Q: How does an antibody grip a largely helical surface where acids and lysines sit among hydrophobic side chains? Burying the greasy parts is favorable, but charges that lose their water need new partners. The target is a bacterial DUF3764 domain-containing protein, and the binder is an antibody Fv.

Target: MKIIASIKLTKGYEHWKSAIESEHHKKTREDFGIFSLEFGYQEESGRVFIVEEMESAVSGNQFLAKNPDYVDEDGVDPSSLQVIVLKS

Starting design: VH: QVQLVQSGAEVKKPGASVKVSCKASGYTFTTRAIHWVRQAPGQGLEWMGNIYPYSGNTNYAEKFKNRVTMTRDTSISTAYMELSRLRSDDTAVYYCARDDLKIGLDYWGQGTLVTVSS VL: DIVMTQSPLSLPVTPGEPASISCRSSQNLGPFFGEFDLEWYLQKPGQSPQLLIYKVSERASGVPDRFSGSGSGTDFTLKISRVEAEDVGVYYCFQNLYRTSTFGQGTKVEIK

The predicted pose of the binder on its target:
């Protein structure tokens, strides 16, 4: 399934980008069948917008719940998460 | 077709270690987690931990975290569970199971009996 | 670790009668992305466990429609509309949402 996720950053865009582009972070999310297709930063809101492909909603659930340390490591505010499911 | 084939039965003495293997076939090994579950005679299923083969990340149940190590070798599509400092109450059938990201633990190994006796 | 509590632990049934098994989690199992992560497994005598139900209510491939799951939050139920002799075994609920996963204690279903 394809989604657009958005979330507010707490440590800035360059920090977030560096974290999610690391090989370890990429391998970890791909374990859950989550593949980032594109992302961008909206300075006015302090949010990143991410186009992701994932195998199911369960994949996203498990990634978020099983990797809570990424909240601080990536510098995100989890209460601000917004998800839009796209029809392909 | 998806298949998980485990190593054979083992007899161990207290204080030893055991390493059980789980060879996967019929799918891309790195795309699904492997869970380890044991069952002592006459008892229920007990989740021990899992491994995500692509990253090598592991999670262990609190009861086992100081005695269990889960590893994998992606070149031969095989997961391993090692339990150390064995006691008689570690006598159990040990299962591996594949975690499908959409469905759950959809394929299980045949089980490996580990007997711990003096 | 999350605690999963089943009731009853032993369930003798007469063939053709309904059966119901309750499962409660110590924490909420969803919804995340509009879904709950609760599964049910059956272990028949002498066999490896098999998946019956996933996402609370979805039957796995080959599972008869006499099996149904329901629930939300922390409270979940497996029902068998008419128990058959081949349904004998131990039923487990399972949470796989959090870092560590947890089976319930099991409910032994047997013919009385």
């Amino acid at each position: 399934m394809k989604i657009i996720a958005s979330i507010k950053l707490t440590k800035g865009y360059e920090h977030w980008k560096s974290a999610i582009e690391s090989e370890h972070h990429k391998k970890t999310r791909e374990d859950f069948g989550i593949f980032s297709l594109e992302f961008g930063y909206q300075e006015e809101s302090g949010r990143v917008f991410i186009v992701e492909e994932m195998e199911s909603a369960v994949s996203g659930n498990q990634f978020l719940a099983k990797n809570p340390d990424y909240v601080d490591e990536d510098g995100v505010d989890p209460s601000s998460l917004q998800v839009i499911v796209l029809k392909s | 077709q998806v298949q998980l084939v485990q190593s054979g039965a083992e007899v161990k003495k207290p204080g030893a270690s055991v390493k059980v293997s789980c060879k996967a076939s019929g799918y891309t090994f790195t795309t699904r987690a492997i869970h380890w579950v044991r069952q002592a005679p006459g008892q229920g299923l007990e989740w021990m931990g899992n491994i995500y083969p692509y990253s090598g990340n592991t999670n262990y149940a609190e009861k086992f975290k100081n005695r269990v190590t889960m590893t994998r070798d992606t070149s031969i599509s095989t997961a391993y569970m090692e339990l150390s400092r064995l006691r008689s109450d570690d006598t159990a059938v040990y299962y591996c199971a594949r975690d499908d990201l959409k469905i759950g633990l959809d394929y299980w190994g045949q089980g490996t009996l580990v007997t711990v006796s003096s | 670790d999350i605690v999963m509590t089943q009731s009853p632990l032993s369930l003798p049934v007469t063939p053709g009668e309904p059966a119901s098994i309750s499962c409660r989690s110590s924490q909420n199992l969803g919804p995340f992305f509009g879904e709950f992560d609760l599964e049910w497994y059956l272990q028949k005598p002498g066999q490896s466990p098999q998946l019956l139900i996933y996402k609370v209510s979805e039957r796995a491939s080959g599972v008869p429609d006499r099996f149904s799951g329901s629930g939300s939050g922390t409270d979940f139920t497996l029902k068998i509309s008419r128990v058959e002799a081949e349904d004998v075994g131990v039923y487990y609920c399972f949470q796989n949402l959090y870092r560590t996963s947890t089976f319930g204690q099991g409910t032994k279903v047997e013919i009385k």

A: The structures and binding effects here are all model predictions, not experimental findings. Binder residues are called heavy or light, and numbering runs sequentially along each chain rather than by an antibody scheme.

Q: What does light N96D/S101H do in CDR-L3?

A: Computed binding goes down. Light N96 hydrogen-bonds to target K66, which light S101 only grazes. The mutant has no reliable pose, and the effects of its two edits cannot be separated.

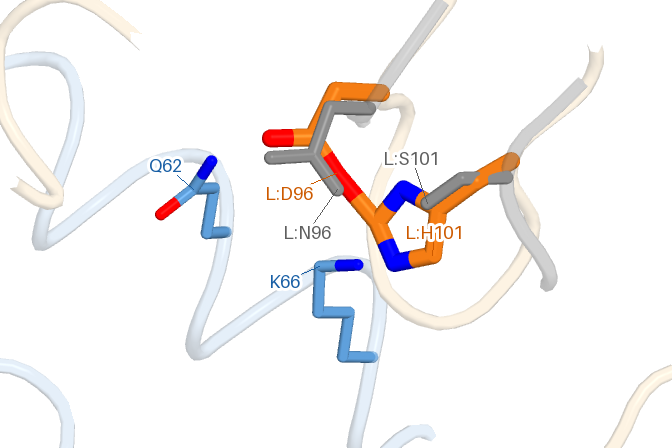
Light N96D/S101H is overlaid on the earlier pose near target Q62 and K66, with old side chains gray, new ones orange and target residues blue. The close-ups each come from a single predicted structure, whose polar contacts are dashed; the text goes by what most predictions agree on, which may be fewer bonds.

Q: And heavy T30I, in CDR-H1?

A: It lowers computed binding. The threonine has no steady contact with the target, and the isoleucine mutant cannot be placed with confidence, so contacts do not explain the loss.

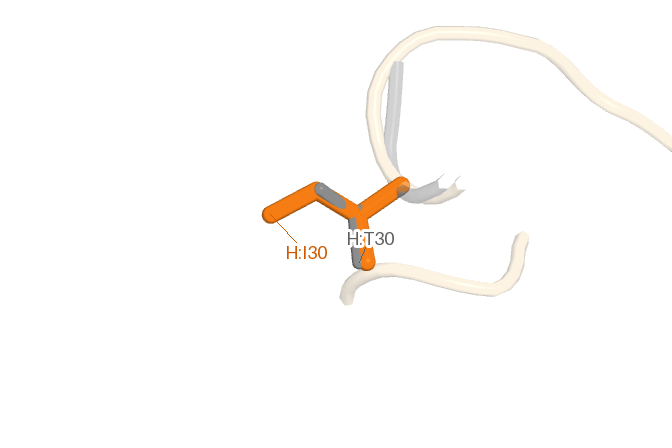
Heavy T30I is overlaid on the earlier pose, with no target residue near enough to draw.

Q: What about heavy I103N, in CDR-H3?

A: Computed binding goes up, and this mutant becomes the working design. Neither residue steadily touches the target. Elsewhere, light F32 gains packing against target L64, light Y98 meets target A65, and light E35 gains a backbone hydrogen bond to target N61. The polar replacement may act indirectly, by changing how the loops settle.

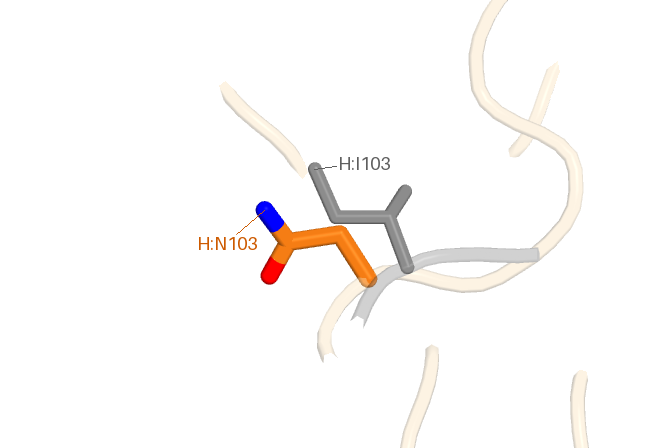
Heavy I103N is shown with no target residue in drawing range.

Q: How does heavy S55N fare in CDR-H2?

A: Computed binding drops sharply. The serine hydrogen-bonds to target D31, with a backbone bond as well, while the mutant has no dependable pose. Asparagine is also polar, but may be too large for this arrangement.

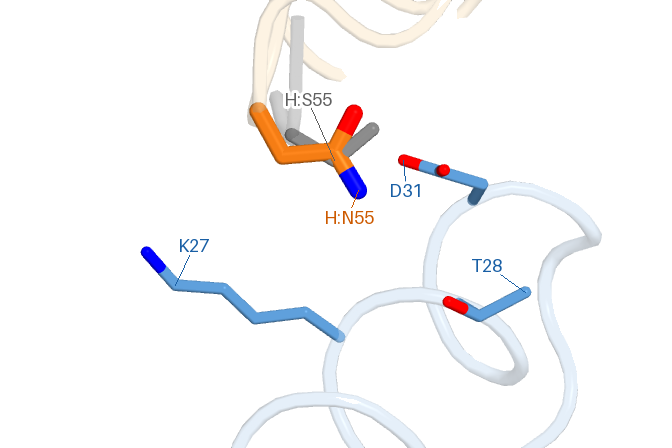
Heavy S55N is laid onto the earlier pose beside target K27, T28 and D31.

Q: What happens with light L97Y/S101T, in CDR-L3?

A: There is a large fall in computed binding. Light L97 rests against target N61, Q62 and A65, and light S101 brushes target K66. The new contacts are uncertain. A tyrosine ring might crowd the helix, but the threonine could also be responsible.

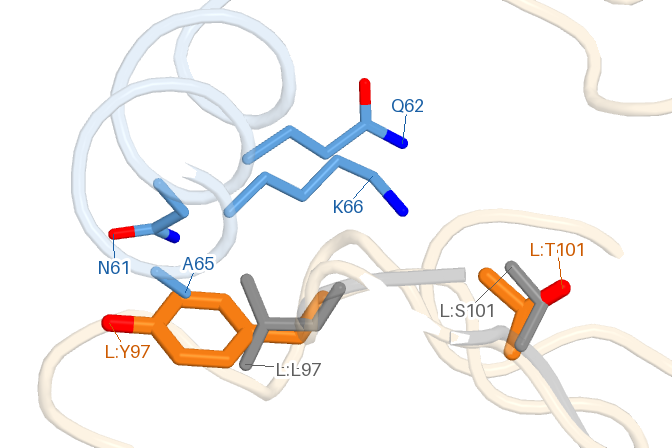
Light L97Y/S101T is laid onto the earlier pose by target N61, Q62, A65 and K66.

Q: What of heavy L101R in CDR-H3, together with light F32I in CDR-L1?

A: Computed binding goes up greatly, and both edits join the working design. Heavy L101 only packs against target F32. Arginine keeps that contact, reaches target G33, hydrogen-bonds to the backbone of target E30 and forms a salt bridge with target E55. Its long carbon stem and charged tip plausibly suit an aromatic ring flanked by acids.

Light I32 keeps the phenylalanine's backbone hydrogen bond to target N61 and its contact with L64, but trades packing against target N61 and A65 for L81. Neither edit can be credited alone.

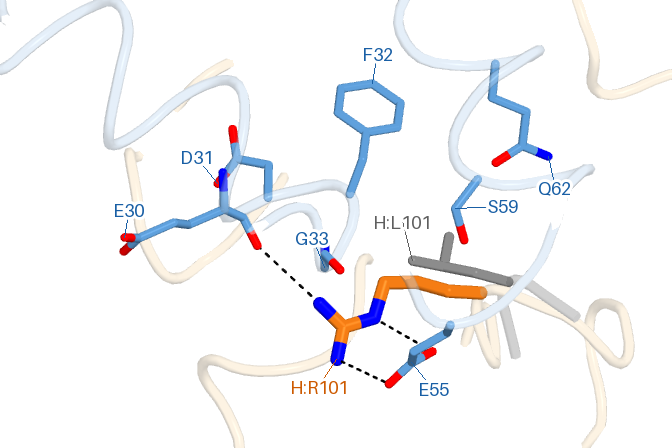
Heavy L101R is shown among target residues including E30, F32, G33 and E55.

Q: How about heavy R32S/Y52K, spanning CDR-H1 and CDR-H2?

A: This pair sends computed binding far down. Heavy R32 forms a salt bridge with target E55, and heavy Y52 lies against target D31 and F32. No trustworthy pose emerges for the mutant; losing the charge, the ring or both may be the cause.

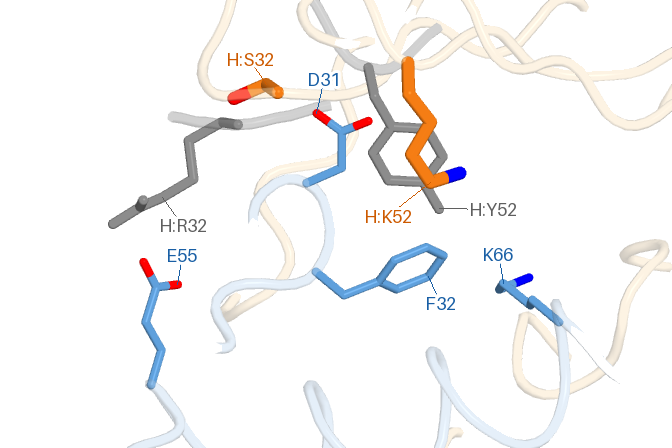
Heavy R32S/Y52K appears with target D31, F32, E55 and K66.

Q: What does heavy R101G do?

A: Computed binding falls steeply. Glycine has no side chain to replace arginine's packing against target F32 and G33 or its pairing with E55, and it may loosen the loop. The mutant's placement is uncertain.

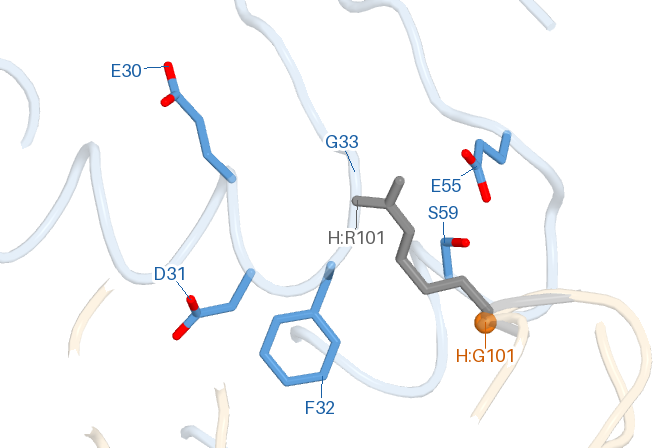
Heavy R101G is overlaid on the earlier pose near target E30, F32, G33 and E55.

Q: And light I32S/D37H, in CDR-L1?

A: Computed binding goes down a long way. Light I32 sits against target L64 and L81, and light D37 hydrogen-bonds to target Q62. Serine offers little hydrophobic surface, and histidine changes both shape and charge. Either could matter, and there is no reliable pose to consult.

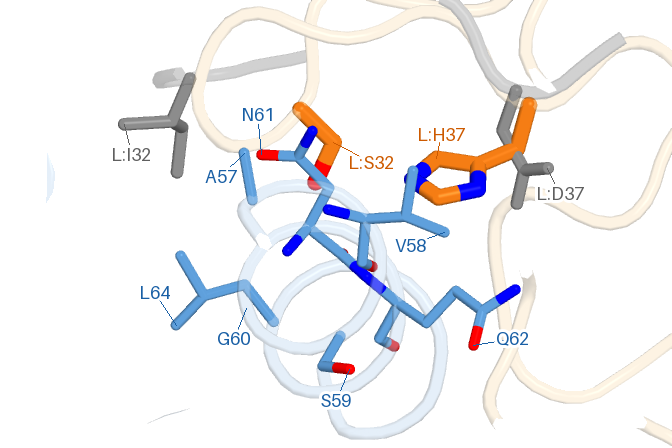
Light I32S/D37H is overlaid on the earlier pose near target V58, N61, Q62 and L64.

Q: What comes of heavy Y54K, in CDR-H2?

A: Computed binding is much lower. Tyrosine lies against target K27 and E30 and hydrogen-bonds to E30. Lysine touches target E30 and forms a salt bridge there but loses K27, while light F33 gains contact with target L64. Repulsion from target K27 may outweigh the new charge pair.

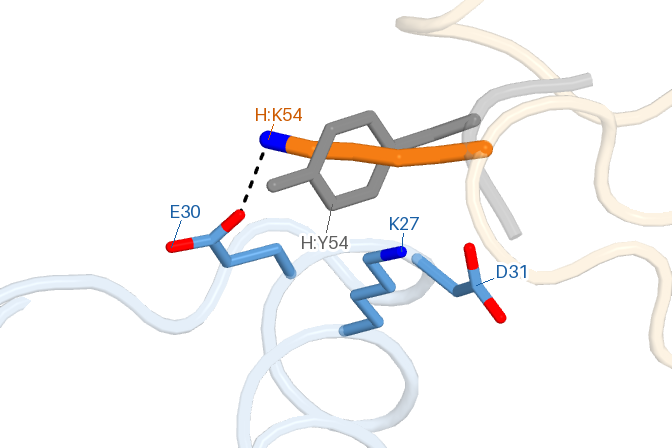
Heavy Y54K is shown with target K27, E30 and D31.

Q: What is the effect of heavy R101N?

A: It cuts computed binding severely, leaving no dependable pose. Asparagine can hydrogen-bond, but it is short and neutral, so it probably cannot stand in for an arginine that spans target F32 and E55.

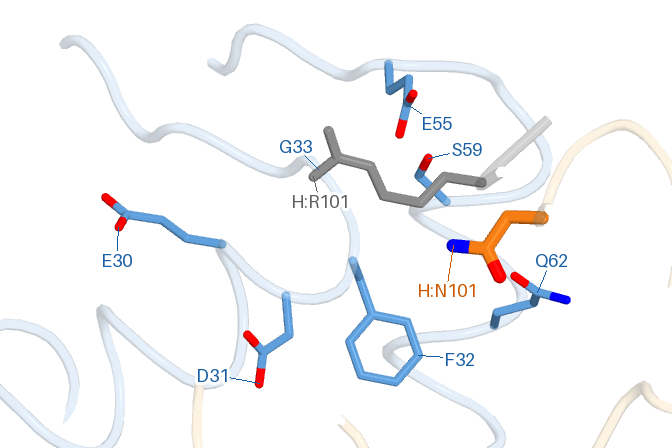
Heavy R101N appears among target residues including E30, F32, G33 and E55.

Q: And heavy Y54R?

A: Computed binding goes down markedly. Arginine keeps tyrosine's packing against target K27 and E30, forms a salt bridge with E30 and adds a backbone hydrogen bond to D31. Light F33 gains contact with target L64, but heavy N57 loses its hydrogen bond to target D31. As with lysine, a long positive side chain seems poorly suited here despite the salt bridge.

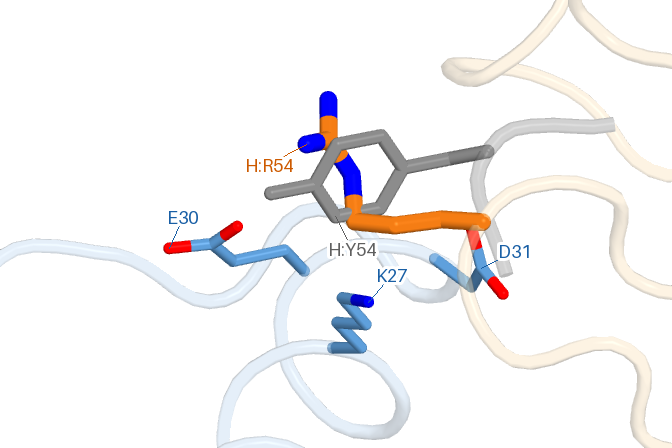
Heavy Y54R is shown beside target K27, E30 and D31.

Q: How does light Y98V fare in CDR-L3?

A: Computed binding declines. Valine retains the backbone hydrogen bond to target K66 but loses tyrosine's packing against A65. CDR-L1 contacts shift too: light I32 loses its hold on target N61 and L64, light F33 exchanges target A57 for L64 and P78, and light E35 settles against target N61. The ring may help position both loops.

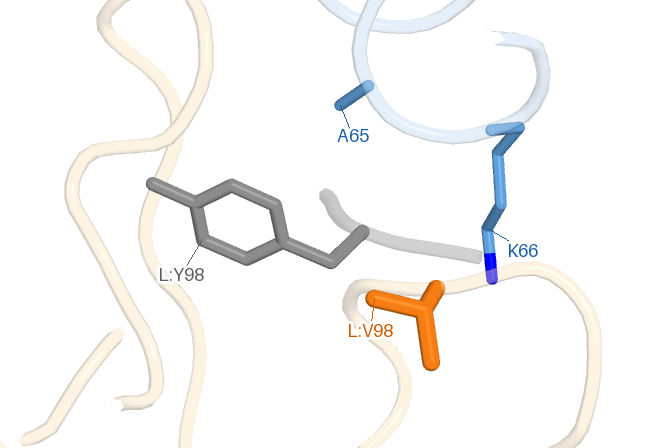
Light Y98V is shown with target A65 and K66.

Q: What about its neighbor, light R99N?

A: A large drop in computed binding follows. Arginine's salt bridge with target D69 gives way to asparagine packing against target K66, and light F33 picks up target L64. Those contacts apparently do not make up for the lost charge pair.

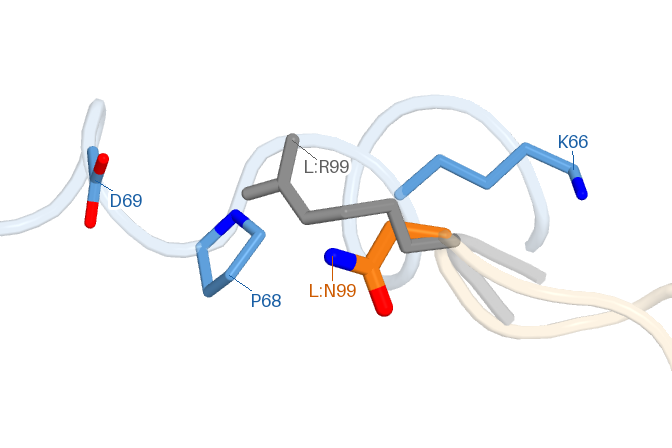
Light R99N appears with target K66, P68 and D69.

Q: What happens with heavy Y54G?

A: Computed binding stays about level, and the working design keeps its tyrosine. Glycine gives up the contacts with target K27 and E30, and heavy R32 loses its salt bridge to target E55, while light F33 gains target L64. The contacts do not readily explain so little change. The ring seems dispensable, which suggests that lysine and arginine hurt through what they add.

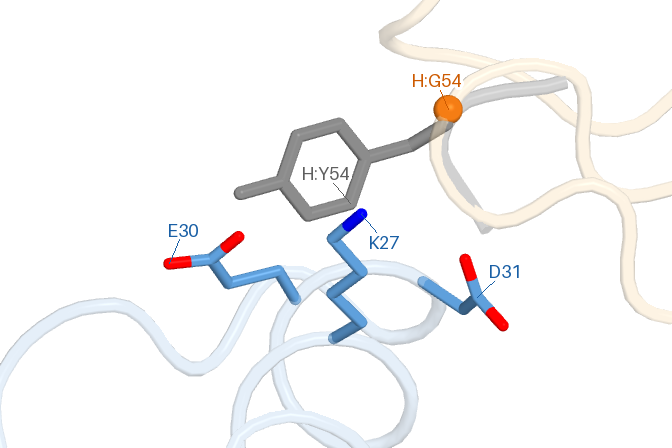
Heavy Y54G is shown near target K27, E30 and D31.

Q: What does light N96D do on its own?

A: Computed binding falls heavily. Asparagine has backbone hydrogen bonds to target Q62 and K66, plus a further hydrogen bond to K66. Aspartate bonds to target Q62 and forms a salt bridge with K66, but the backbone bond to K66 disappears, as does light Y98's packing against target A65. The neutral amide's bonding geometry may matter more than matching charges.

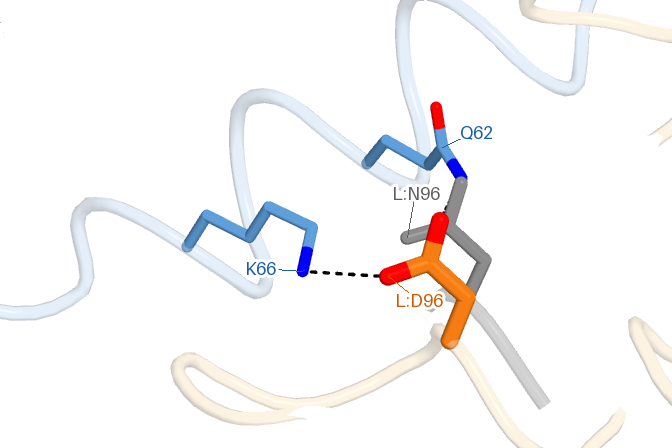
Light N96D is shown with target Q62 and K66.

Q: And heavy R101P?

A: Computed binding plunges, and the pose is unresolved. Proline cannot supply arginine's salt bridge to target E55 or donate a hydrogen bond to the backbone of target E30. Its ring may also distort the loop.

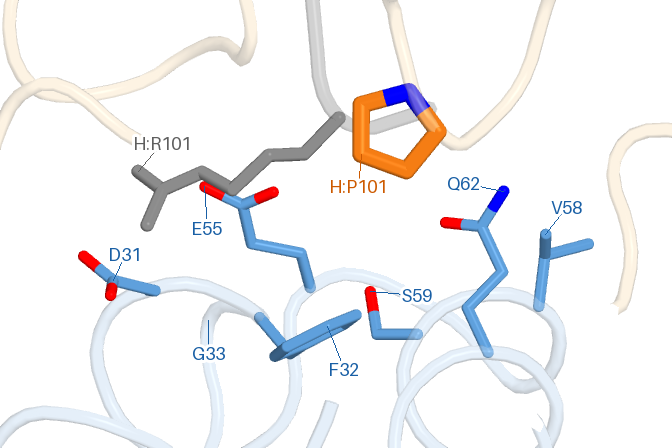
Heavy R101P appears among target residues including D31, F32, G33 and E55.

Q: How does light E35D fare in CDR-L1?

A: Computed binding goes up, and the edit enters the working design. Glutamate rests against target A57 and has a backbone hydrogen bond to N61, whereas aspartate only skims N61. Meanwhile light D37 gains packing against target V58. The shorter acid may let the loop sit better, since its own contacts do not explain the gain.

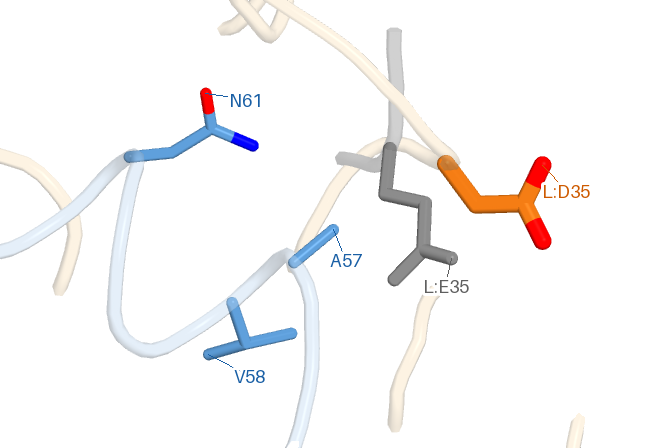
Light E35D is shown with target A57, V58 and N61.

Q: Which design stands highest overall?

A: The one carrying heavy L101R/I103N and light F32I/E35D. Its computed binding is far above that of the starting design, and its interface is predicted with confidence.

Final design: VH: QVQLVQSGAEVKKPGASVKVSCKASGYTFTTRAIHWVRQAPGQGLEWMGNIYPYSGNTNYAEKFKNRVTMTRDTSISTAYMELSRLRSDDTAVYYCARDDRKNGLDYWGQGTLVTVSS VL: DIVMTQSPLSLPVTPGEPASISCRSSQNLGPIFGDFDLEWYLQKPGQSPQLLIYKVSERASGVPDRFSGSGSGTDFTLKISRVEAEDVGVYYCFQNLYRTSTFGQGTKVEIK

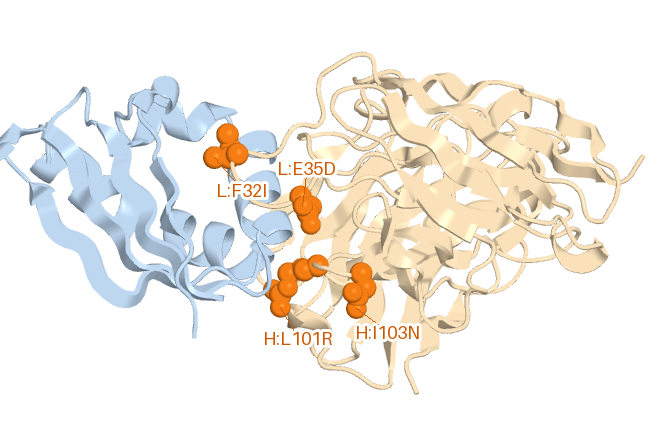
The whole final complex has the target in pale blue, the binder in pale orange and the side chains that differ from the start as orange spheres.

Q: So what does this target want from a binder?

A: On the heavy chain, the predictions favor arginines at 32 and 101 facing target E55, with heavy R101 and aromatic heavy Y52 covering target F32. They also favor small, polar heavy S55 at target D31, where heavy N57 bonds too.

On the light chain, the favored design sets hydrophobic I32 against target L64 and L81, light F33 against target I3, A57, G60 and V83, and light L97 and Y98 over target A65. Neutral light N96 bonds to target Q62 and K66, light D37 to target Q62, and positive light R99 pairs with target D69. Asparagine at heavy 103 and aspartate at light 35 help computed binding with little or no direct contact.

The predictions disfavor glycine, asparagine or proline at heavy 101, a positive side chain at heavy 54, asparagine at heavy 55 and isoleucine at heavy 30. They likewise disfavor aspartate at light 96, valine at light 98 and asparagine at light 99. A new salt bridge is not enough to justify an edit: at heavy 54 and light 96, one forms while computed binding goes down.